How does a small protein hold on to a surface that is mostly greasy, yet dotted with charge? Bury the oily side chains and the water they shed helps to drive binding. Leave a charge without a partner, or force in a side chain that is too big, and the gain can vanish. The site here poses that problem along a pair of helices.

The target is an ESAT-6-like protein from Actinomycetes, and the binder is a 75-residue minibinder. Every structure below is a model, and every verdict on binding comes from calculation, not from experiment.

Target sequence: MTQLVVDFGKLQAAIEHMQAFEREVTESLEDIDHTMAALRASWHGEGSDSQAQAQQQWEDGAEQMKSALKQLRSIAQAAHKNYSEAVTRNGAMWG

Starting binder sequence: SPAIYRILERLKEMAKAALTMSRALKGISDEAAGLVDEIIRDIREEFRLIKALSDDPGDDEVIEEIEELLEEADQ

Predicted complex (target, then binder):
Amino acid sequence: MTQLVVDFGKLQAAIEHMQAFEREVTESLEDIDHTMAALRASWHGEGSDSQAQAQQQWEDGAEQMKSALKQLRSIAQAAHKNYSEAVTRNGAMWG
Amino acid sequence: SPAIYRILERLKEMAKAALTMSRALKGISDEAAGLVDEIIRDIREEFRLIKALSDDPGDDEVIEEIEELLEEADQ
Repeated sequence: MTQLVVDFGKLQAAIEHMQAFEREVTESLEDIDHTMAALRASWHGEGSDSQAQAQQQWEDGAEQMKSALKQLRSIAQAAHKNYSEAVTRNGAMWG
Repeated sequence: SPAIYRILERLKEMAKAALTMSRALKGISDEAAGLVDEIIRDIREEFRLIKALSDDPGDDEVIEEIEELLEEADQ
């Protein structure tokens, strides 16, 4: 399916919003990492199985989130490039 | 749009991860859980914007999956 440019304003705004979104989530993940590292430093005895499971689950979720953000950043870059190329190719049609 | 579908797939992965983190942090750290709530709010807003750009029935399944995940996050 060929991507057709129908509403440049909406597409461009969405790409820019995605970039801000990526930064905001990355900052929140860093803040969570800091908080959990401090908690782990005070969590030095044998934790319950429940605590160990919770730690593993949060680490898995954080890693999955970071991987998805990296892929999202790549998709946004590609979408921006394709949009720029479509605008150039169709520039005379827009005058 | 292949780009819209791929973005939706990533948002689905992020929503799943956020739900997992929310469950894991509940009862452990109110501060960390609050930060996950902020992430969920950001995912919901981004999803709303991307959903509005979707015009391909091929996107419907992933959209429904994201809606279910975000609804679960409200519980």

On the target, Met18, Phe21, Val25, Leu29, Met36, Trp58, Met65, Leu72 and Ile75 supply much of the grease. Glu24 and Asp31 add negative charge, and His17, Gln57 and Gln71 offer polar groups. The binder lays two helices against this face. Each design below makes one change to the best design so far, and the change is kept only if the prediction improves.

## Design 1: Leu49Ile

Binder Leu49 sits in helix 2 and packs against the target's His17. The change swaps one greasy side chain for another of the same size but a different shape. Does Leu49Ile reduce the binder's predicted affinity for the target?

Result: No, it raises it, and by a large margin in the prediction. Ile49 is carried forward. It still packs on His17, while binder Arg10 gains a contact with target Ala68. Those contacts are too modest to explain so large a gain.

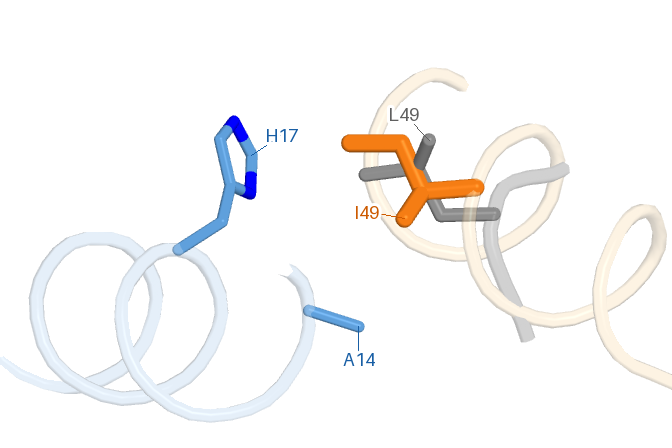
Leu49Ile beside target residues Ala14 and His17, with the old side chain in gray, the new one in orange and the target in blue. Only one of the repeated predictions is pictured each time, with dashes for its possible hydrogen bonds; some don't hold up in repeat predictions, and the text doesn't count them.

## Design 2: Ser29Tyr

Binder Ser29 lies in the loop between the helices, only grazing the target's Thr35, Met36 and Leu39. Tyrosine is far larger and brings an aromatic ring. Does Ser29Tyr strengthen or weaken the predicted complex?

Result: It weakens it, with a large predicted loss, so Ser29 stays. The model no longer settles on a reliable binding position, so there are no new contacts to read. A likely reason is that the tight space near the loop has little room for a bulky ring.

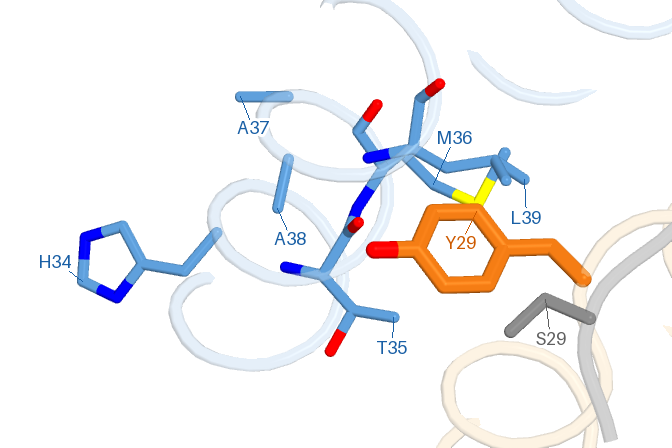
Ser29Tyr, laid onto the earlier design's pose, near target residues His34, Thr35, Met36, Ala37, Ala38 and Leu39.

## Design 3: Ala24Leu

Binder Ala24, in helix 1, is a small residue packed against the target's Ala54, Gln57 and Trp58. Leucine would offer more grease, but also needs more room. What does Ala24Leu do to the binder's predicted affinity?

Result: It lowers it greatly, and Ala24 is retained. The modelled complex loses its dependable pose, so Leu24's contacts cannot be judged. The probable problem is size: helix 1 seems to sit too close to the target here for a longer side chain.

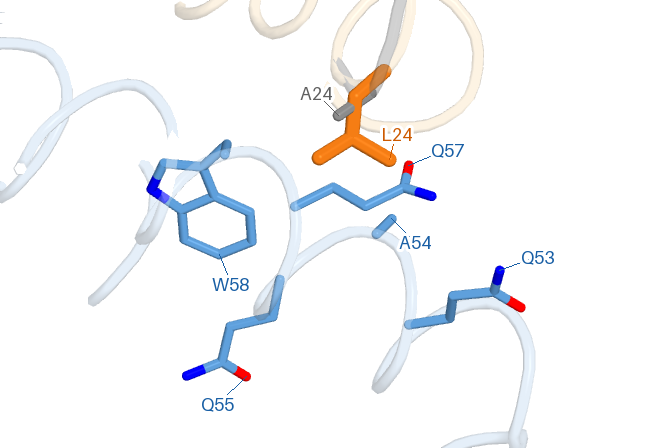
Ala24Leu, laid onto the earlier design's pose, near target residues Gln53, Ala54, Gln55, Gln57 and Trp58.

## Design 4: Leu25Phe

Next along helix 1, binder Leu25 packs on the target's Met36 and Trp58, both large and greasy. Phenylalanine keeps the grease but makes it flat and aromatic. Could I trouble you to assess whether Leu25Phe makes a better or a worse binder, as predicted?

Result: A worse binder, by a plain predicted margin, so Leu25 remains. Phe25 keeps both old contacts and adds Ile32, yet the extra contact does not pay off. Perhaps the rigid ring fits this spot less well than leucine's flexible chain.

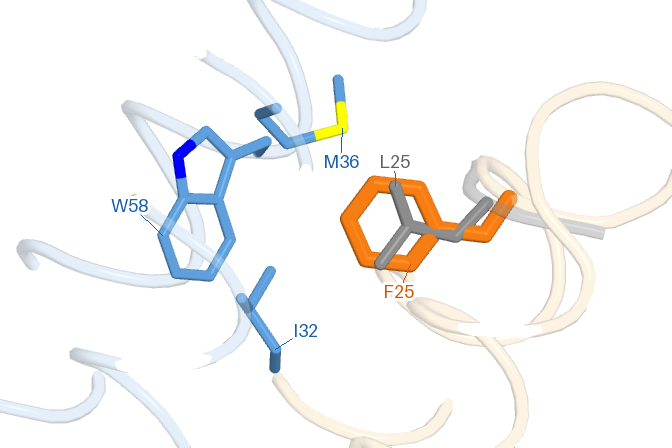
Leu25Phe beside target residues Ile32, Met36 and Trp58.

## Design 5: Val36Glu

Binder Val36, in helix 2, makes only light contact with the target's Ile32. Glutamate replaces a greasy group with a negative charge. Does Val36Glu reduce the predicted affinity for the target?

Result: No, it leaves it about as it was, and Val36 stays in the best design so far. Glu36 touches Ile32 just as lightly. Elsewhere, binder Thr20 picks up Gln57 and Gly61, while Arg10 loses Ala68 and Ile39 loses Met65. With so little contact at position 36, its chemistry probably matters little to binding.

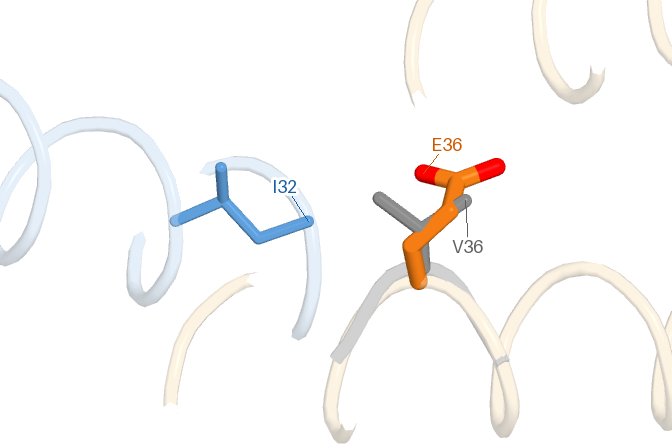
Val36Glu beside target residue Ile32.

## Design 6: Glu46His

Binder Glu46, in helix 2, hydrogen-bonds to the target's His17 and packs on Met18 and Phe21. Histidine can also hydrogen-bond, but it lacks glutamate's negative charge. Does Glu46His strengthen or weaken the predicted complex?

Result: It weakens it, with a large predicted drop, and Glu46 is kept. The whole pose shifts. His46 now hydrogen-bonds to the backbone of Trp58 and Ala62 and packs on Trp58, Gly61 and Ala62. Meanwhile, Ile7, Met14 and Met21 each lose a greasy contact. The new bonds probably do not repay the loss of the old arrangement.

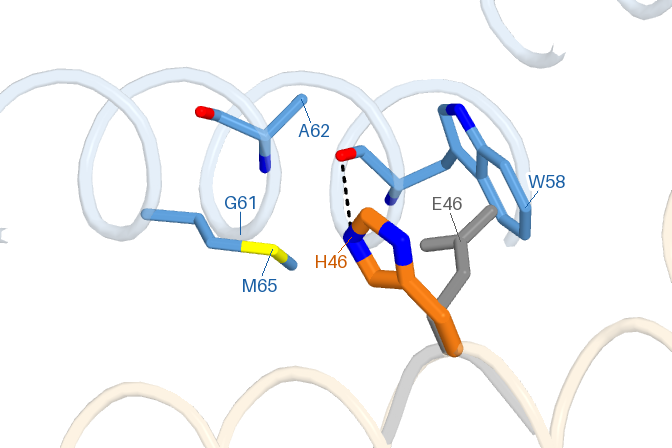
Glu46His, with the old binder laid onto the new pose, near target residues Trp58, Gly61, Ala62 and Met65.

## Design 7: Leu53Trp

Binder Leu53 sits near the end of helix 2, where it brushes the target's Lys10 and Ala14. Tryptophan could cover far more surface. What does Leu53Trp do to the binder's predicted affinity?

Result: It lowers it, by a plain predicted margin, so Leu53 stays. Trp53 does reach further, packing on Lys10, Leu11, Ala14 and Trp94, but binder Ile39 gives up its contact with Met65. One plausible reading is that the bulky ring gains contact at this end at the expense of packing elsewhere.

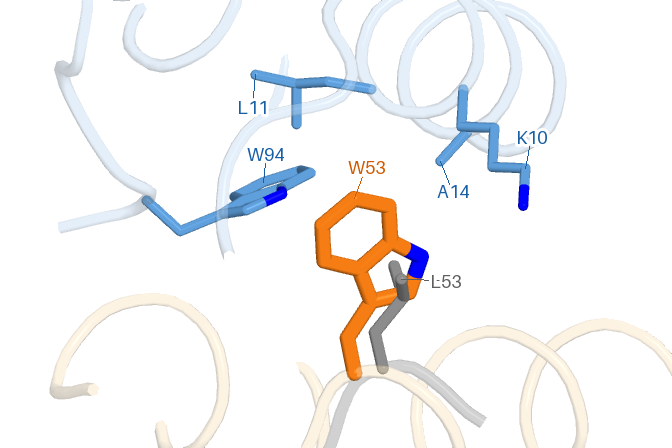
Leu53Trp beside target residues Lys10, Leu11, Ala14 and Trp94.

## Design 8: Leu25Tyr

This design returns to binder Leu25, which packs on the target's Met36 and Trp58. Tyrosine adds both an aromatic ring and a polar hydroxyl group. Could you judge whether Leu25Tyr turns this into a better or a worse binder in the prediction?

Result: A worse binder, and by a large predicted margin, so Leu25 stays. Tyr25 keeps its old partners, adds Leu39, Ala54 and Gln55, and hydrogen-bonds to Gln55. Thr20 also gains Gln57, but Met21 loses Leu29 and Ile28 loses Ala54. As with Phe25, an aromatic ring appears to suit this position poorly, however many contacts it makes.

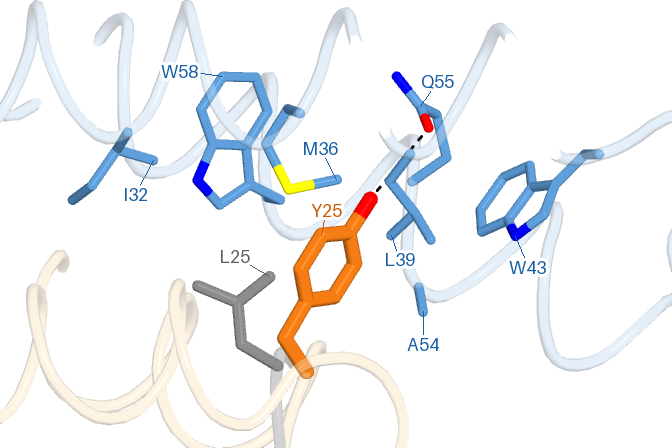
Leu25Tyr near target residues Ile32, Met36, Leu39, Trp43, Ala54, Gln55 and Trp58.

## Design 9: Ile39Arg

Binder Ile39, in helix 2, packs on the target's Val25, Ser28, Leu29 and Met65, a largely greasy group. Arginine is longer and positively charged. Does Ile39Arg reduce the predicted affinity for the target?

Result: Yes, it reduces it heavily in the prediction, and Ile39 is kept. Arg39 holds on to Val25 and Ser28 and hydrogen-bonds to Ser28, but loses Leu29 and Met65. Binder Glu31 also loses its hydrogen bond to Thr35. The likely cost is placing a charge where the target offers mostly grease.

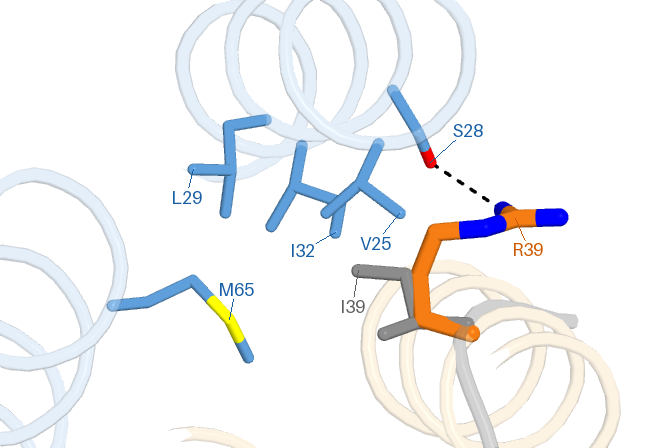
Ile39Arg near target residues Val25, Ser28, Leu29, Ile32 and Met65.

## Design 10: Glu38Lys

Binder Glu38, next door in helix 2, barely meets the target's Ser28. Lysine reverses its charge from negative to positive. Does Glu38Lys strengthen or weaken the predicted complex?

Result: It strengthens it, by a plain predicted margin. Lys38 joins Ile49 in the best design so far. The new side chain forms a salt bridge with the target's Glu24. The probable reason is simple: a positive charge attracts this acidic residue, where the old negative one could not.

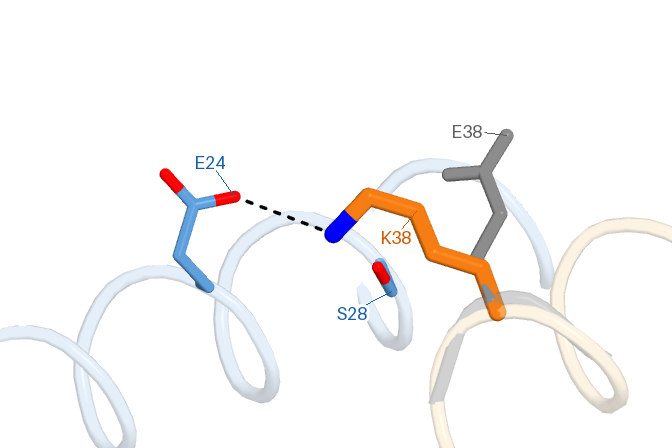
Glu38Lys beside target residues Glu24 and Ser28.

## Design 11: Ala24Met

Back at binder Ala24, the small side chain now packs on the target's Gln57 and Trp58. Methionine is long and greasy, but more flexible than leucine. What does Ala24Met do to the predicted affinity?

Result: It lowers it greatly, so Ala24 remains. Met24 keeps both contacts and adds Ala54, but Met21 loses Leu29 and Glu31 loses its hydrogen bond to Thr35. As with Leu24, the extra bulk is the likely culprit, even though this time the model does show a pose.

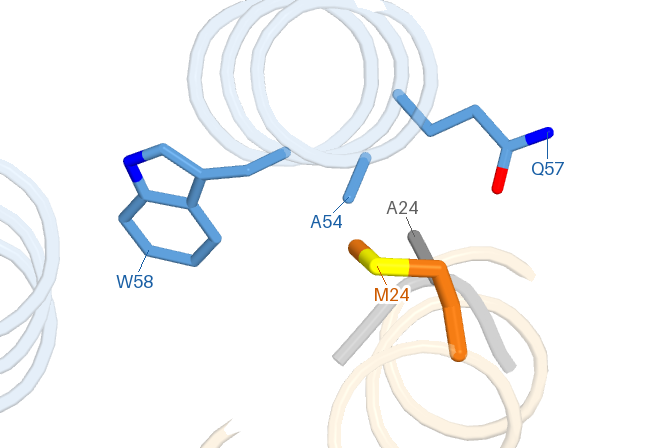
Ala24Met beside target residues Ala54, Gln57 and Trp58.

## Design 12: Val36Ala

Binder Val36 still makes only light contact with the target's Ile32. Alanine trims the side chain without adding charge. Would you call the Val36Ala design a better or a worse binder, on prediction?

Result: Neither; it stays comparable, and Val36 is kept. Ala36 grazes Ile32 as before, though binder Ala17 loses Met65. Together with Val36Glu, this suggests that the position tolerates different side chains because it does little at the interface.

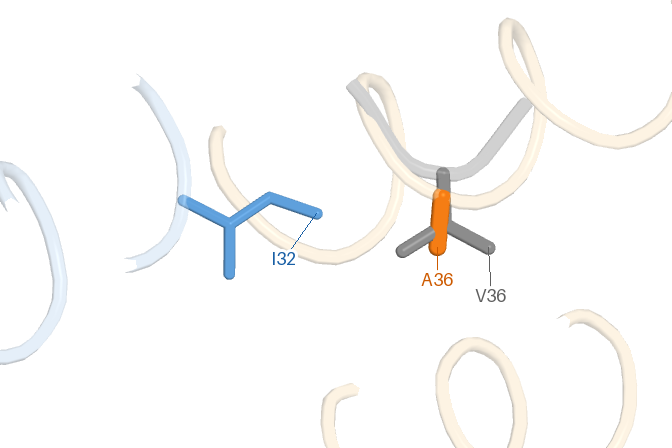
Val36Ala beside target residue Ile32.

## Design 13: Asp42Leu

Binder Asp42, in helix 2, packs on the target's Phe21 while its negative charge lies close to that of Glu24. Leucine removes the charge and adds grease. Does Asp42Leu reduce the predicted affinity?

Result: Yes, it reduces it by a large predicted margin, and Asp42 stays. The model finds no trustworthy pose. Relieving the repulsion near Glu24 might have been expected to help, so the known contacts do not explain this loss.

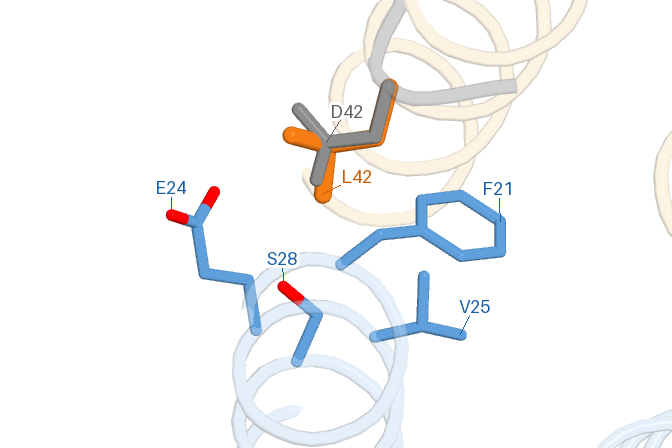
Asp42Leu near target residues Phe21, Glu24, Val25 and Ser28.

## Design 14: Arg6Ala

Binder Arg6, near the start of helix 1, packs on the target's Ile75. Alanine removes both its length and its positive charge. Does Arg6Ala strengthen or weaken the predicted complex?

Result: It does neither to any clear degree, so Arg6 remains. Ala6 still packs on Ile75, and binder Arg10 gains a hydrogen bond to Gln71. Arg6's charge has no acidic partner among its contacts, which may be why losing it costs so little.

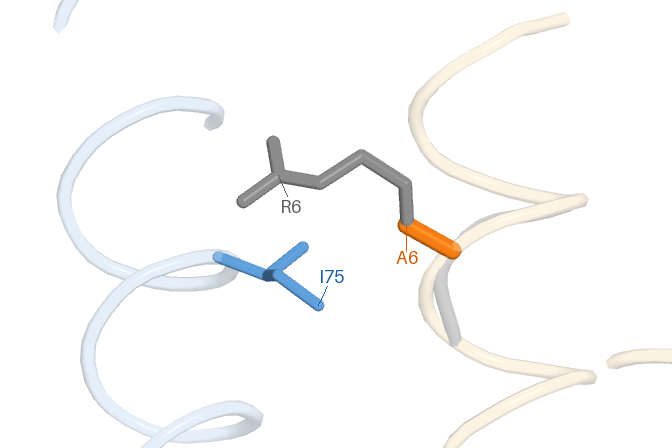
Arg6Ala beside target residue Ile75.

## Design 15: Ile49Phe

Binder Ile49, carried forward earlier, now packs on the target's Ala14 and His17. Phenylalanine is a larger, aromatic replacement. What does Ile49Phe do to the predicted affinity?

Result: Nothing meaningful; the predicted affinity holds steady, and Ile49 is kept. Phe49 retains both contacts and adds Ala13, while Arg10 gains a hydrogen bond to Gln71. The position seems to accept a larger greasy group without rewarding it.

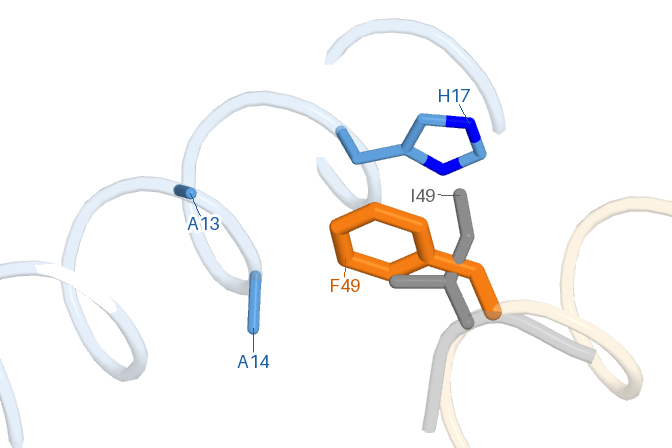
Ile49Phe beside target residues Ala13, Ala14 and His17.

## Design 16: Leu11Ala

Binder Leu11, in helix 1, packs on the target's Phe21. Alanine is still nonpolar but much smaller. Is the Leu11Ala design predicted to be a better or a worse binder?

Result: A worse binder, by a large predicted margin, so Leu11 stays. No dependable pose emerges from the model. Alanine is probably too short to fill the space against Phe21.

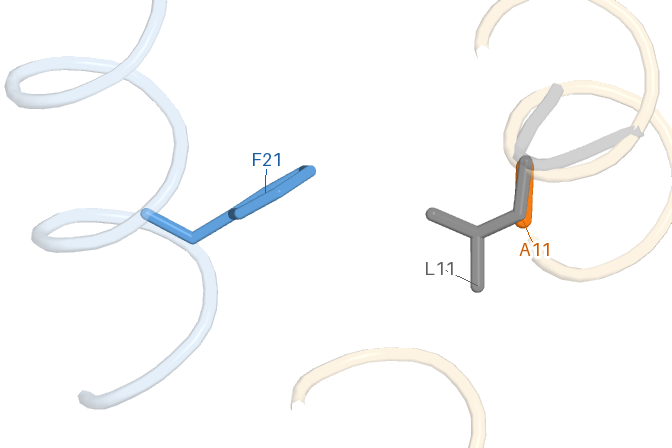
Leu11Ala, laid onto the earlier design's pose, beside target residue Phe21.

## Design 17: Ile50His

Binder Ile50, in helix 2, has only a slight contact with the target's Ala14. Histidine exchanges grease for a polar ring. Does Ile50His reduce the predicted affinity?

Result: No, it leaves it about the same, and Ile50 is retained. His50 touches Ala14 and Met18, both lightly. A side chain with so little contact probably has little influence on binding.

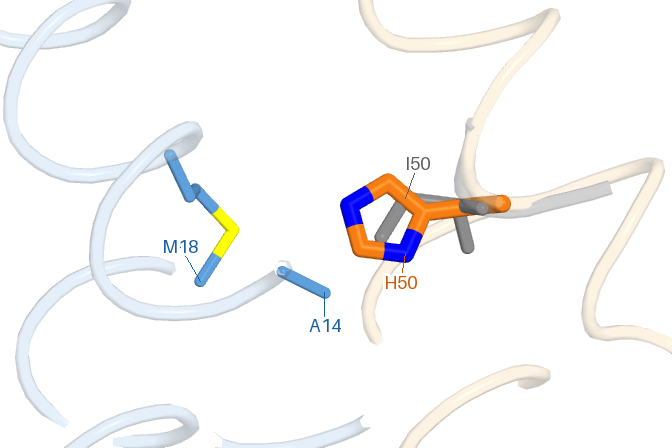
Ile50His beside target residues Ala14 and Met18.

## Design 18: Leu11Gln

Binder Leu11 is tested again at its contact with the target's Phe21. Glutamine is close to leucine in size, but polar. Does Leu11Gln strengthen or weaken the predicted complex?

Result: It weakens it greatly in the prediction, and Leu11 is kept. Gln11 holds no lasting contact with the target. Met14 loses Val25 and Ala68, and Glu31 loses its hydrogen bond to Thr35. With Leu11Ala, this suggests that the spot needs both size and grease.

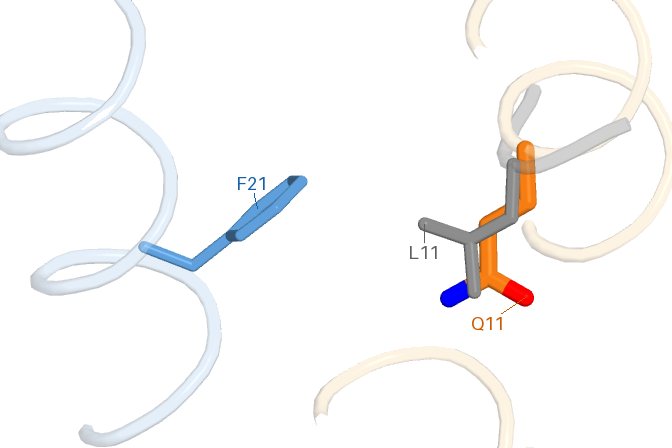
Leu11Gln beside target residue Phe21.

## Design 19: Asp42Ser

Binder Asp42 again packs on the target's Phe21, with Glu24's like charge nearby. Serine is small and polar, but uncharged. What does Asp42Ser do to the predicted affinity?

Result: It lowers it by a large predicted margin, so Asp42 stays. Once more, the model gives no reliable pose. Neither a greasy nor a neutral polar substitute works here, and the contacts do not reveal why aspartate is preferred.

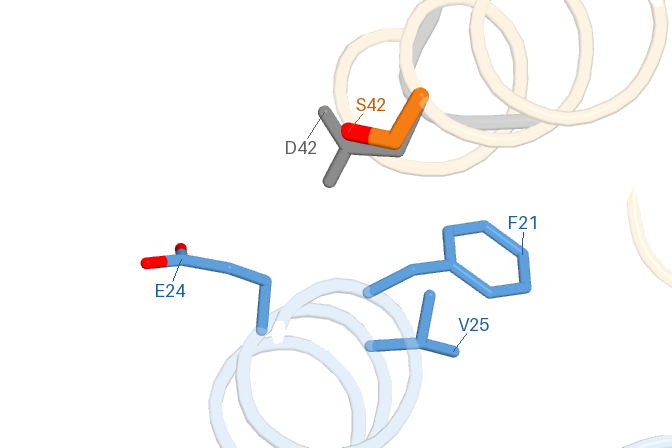
Asp42Ser, laid onto the earlier design's pose, near target residues Phe21, Glu24 and Val25.

## The best design overall

The best design carries two changes, Leu49Ile and Glu38Lys, and is predicted to bind far better than the starting binder.

Final binder sequence: SPAIYRILERLKEMAKAALTMSRALKGISDEAAGLVDKIIRDIREEFRIIKALSDDPGDDEVIEEIEELLEEADQ

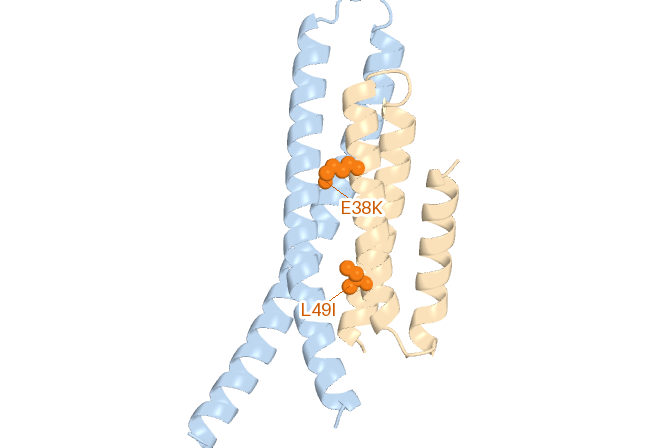
The whole final complex, with the target in pale blue, the binder in pale orange and the side chains that differ from the start as orange spheres.

## What this site wants from a binder

The predictions favor a greasy core with carefully placed charge around it. At binder position 11, they favor leucine against Phe21, since smaller and polar replacements both fail. At 39, they favor isoleucine over arginine among Val25, Leu29 and Met65. At 25, they favor leucine over either aromatic ring against Met36 and Trp58. Met14, Met21, Leu35 and Ile43 also pack on the target, but were never varied, so their importance is untested.

Size matters too. Position 24 favors alanine, and the loop at 29 favors serine over tyrosine. Extra contacts alone are a poor guide, as Trp53 and Tyr25 show. Position 49 favors isoleucine over leucine and tolerates phenylalanine, though the contacts do not say why.

For charge, the predictions favor lysine at 38, facing Glu24, and glutamate at 46, bonded to His17. Aspartate at 42 is worth keeping despite its unexplained role. Positions 36 and 50 touch the target lightly and tolerate the changes tried, as does Arg6, despite its contact with Ile75. The changes to avoid are bulk where the helices sit close, charge or polarity within the greasy core, and the loss of a well-placed polar partner.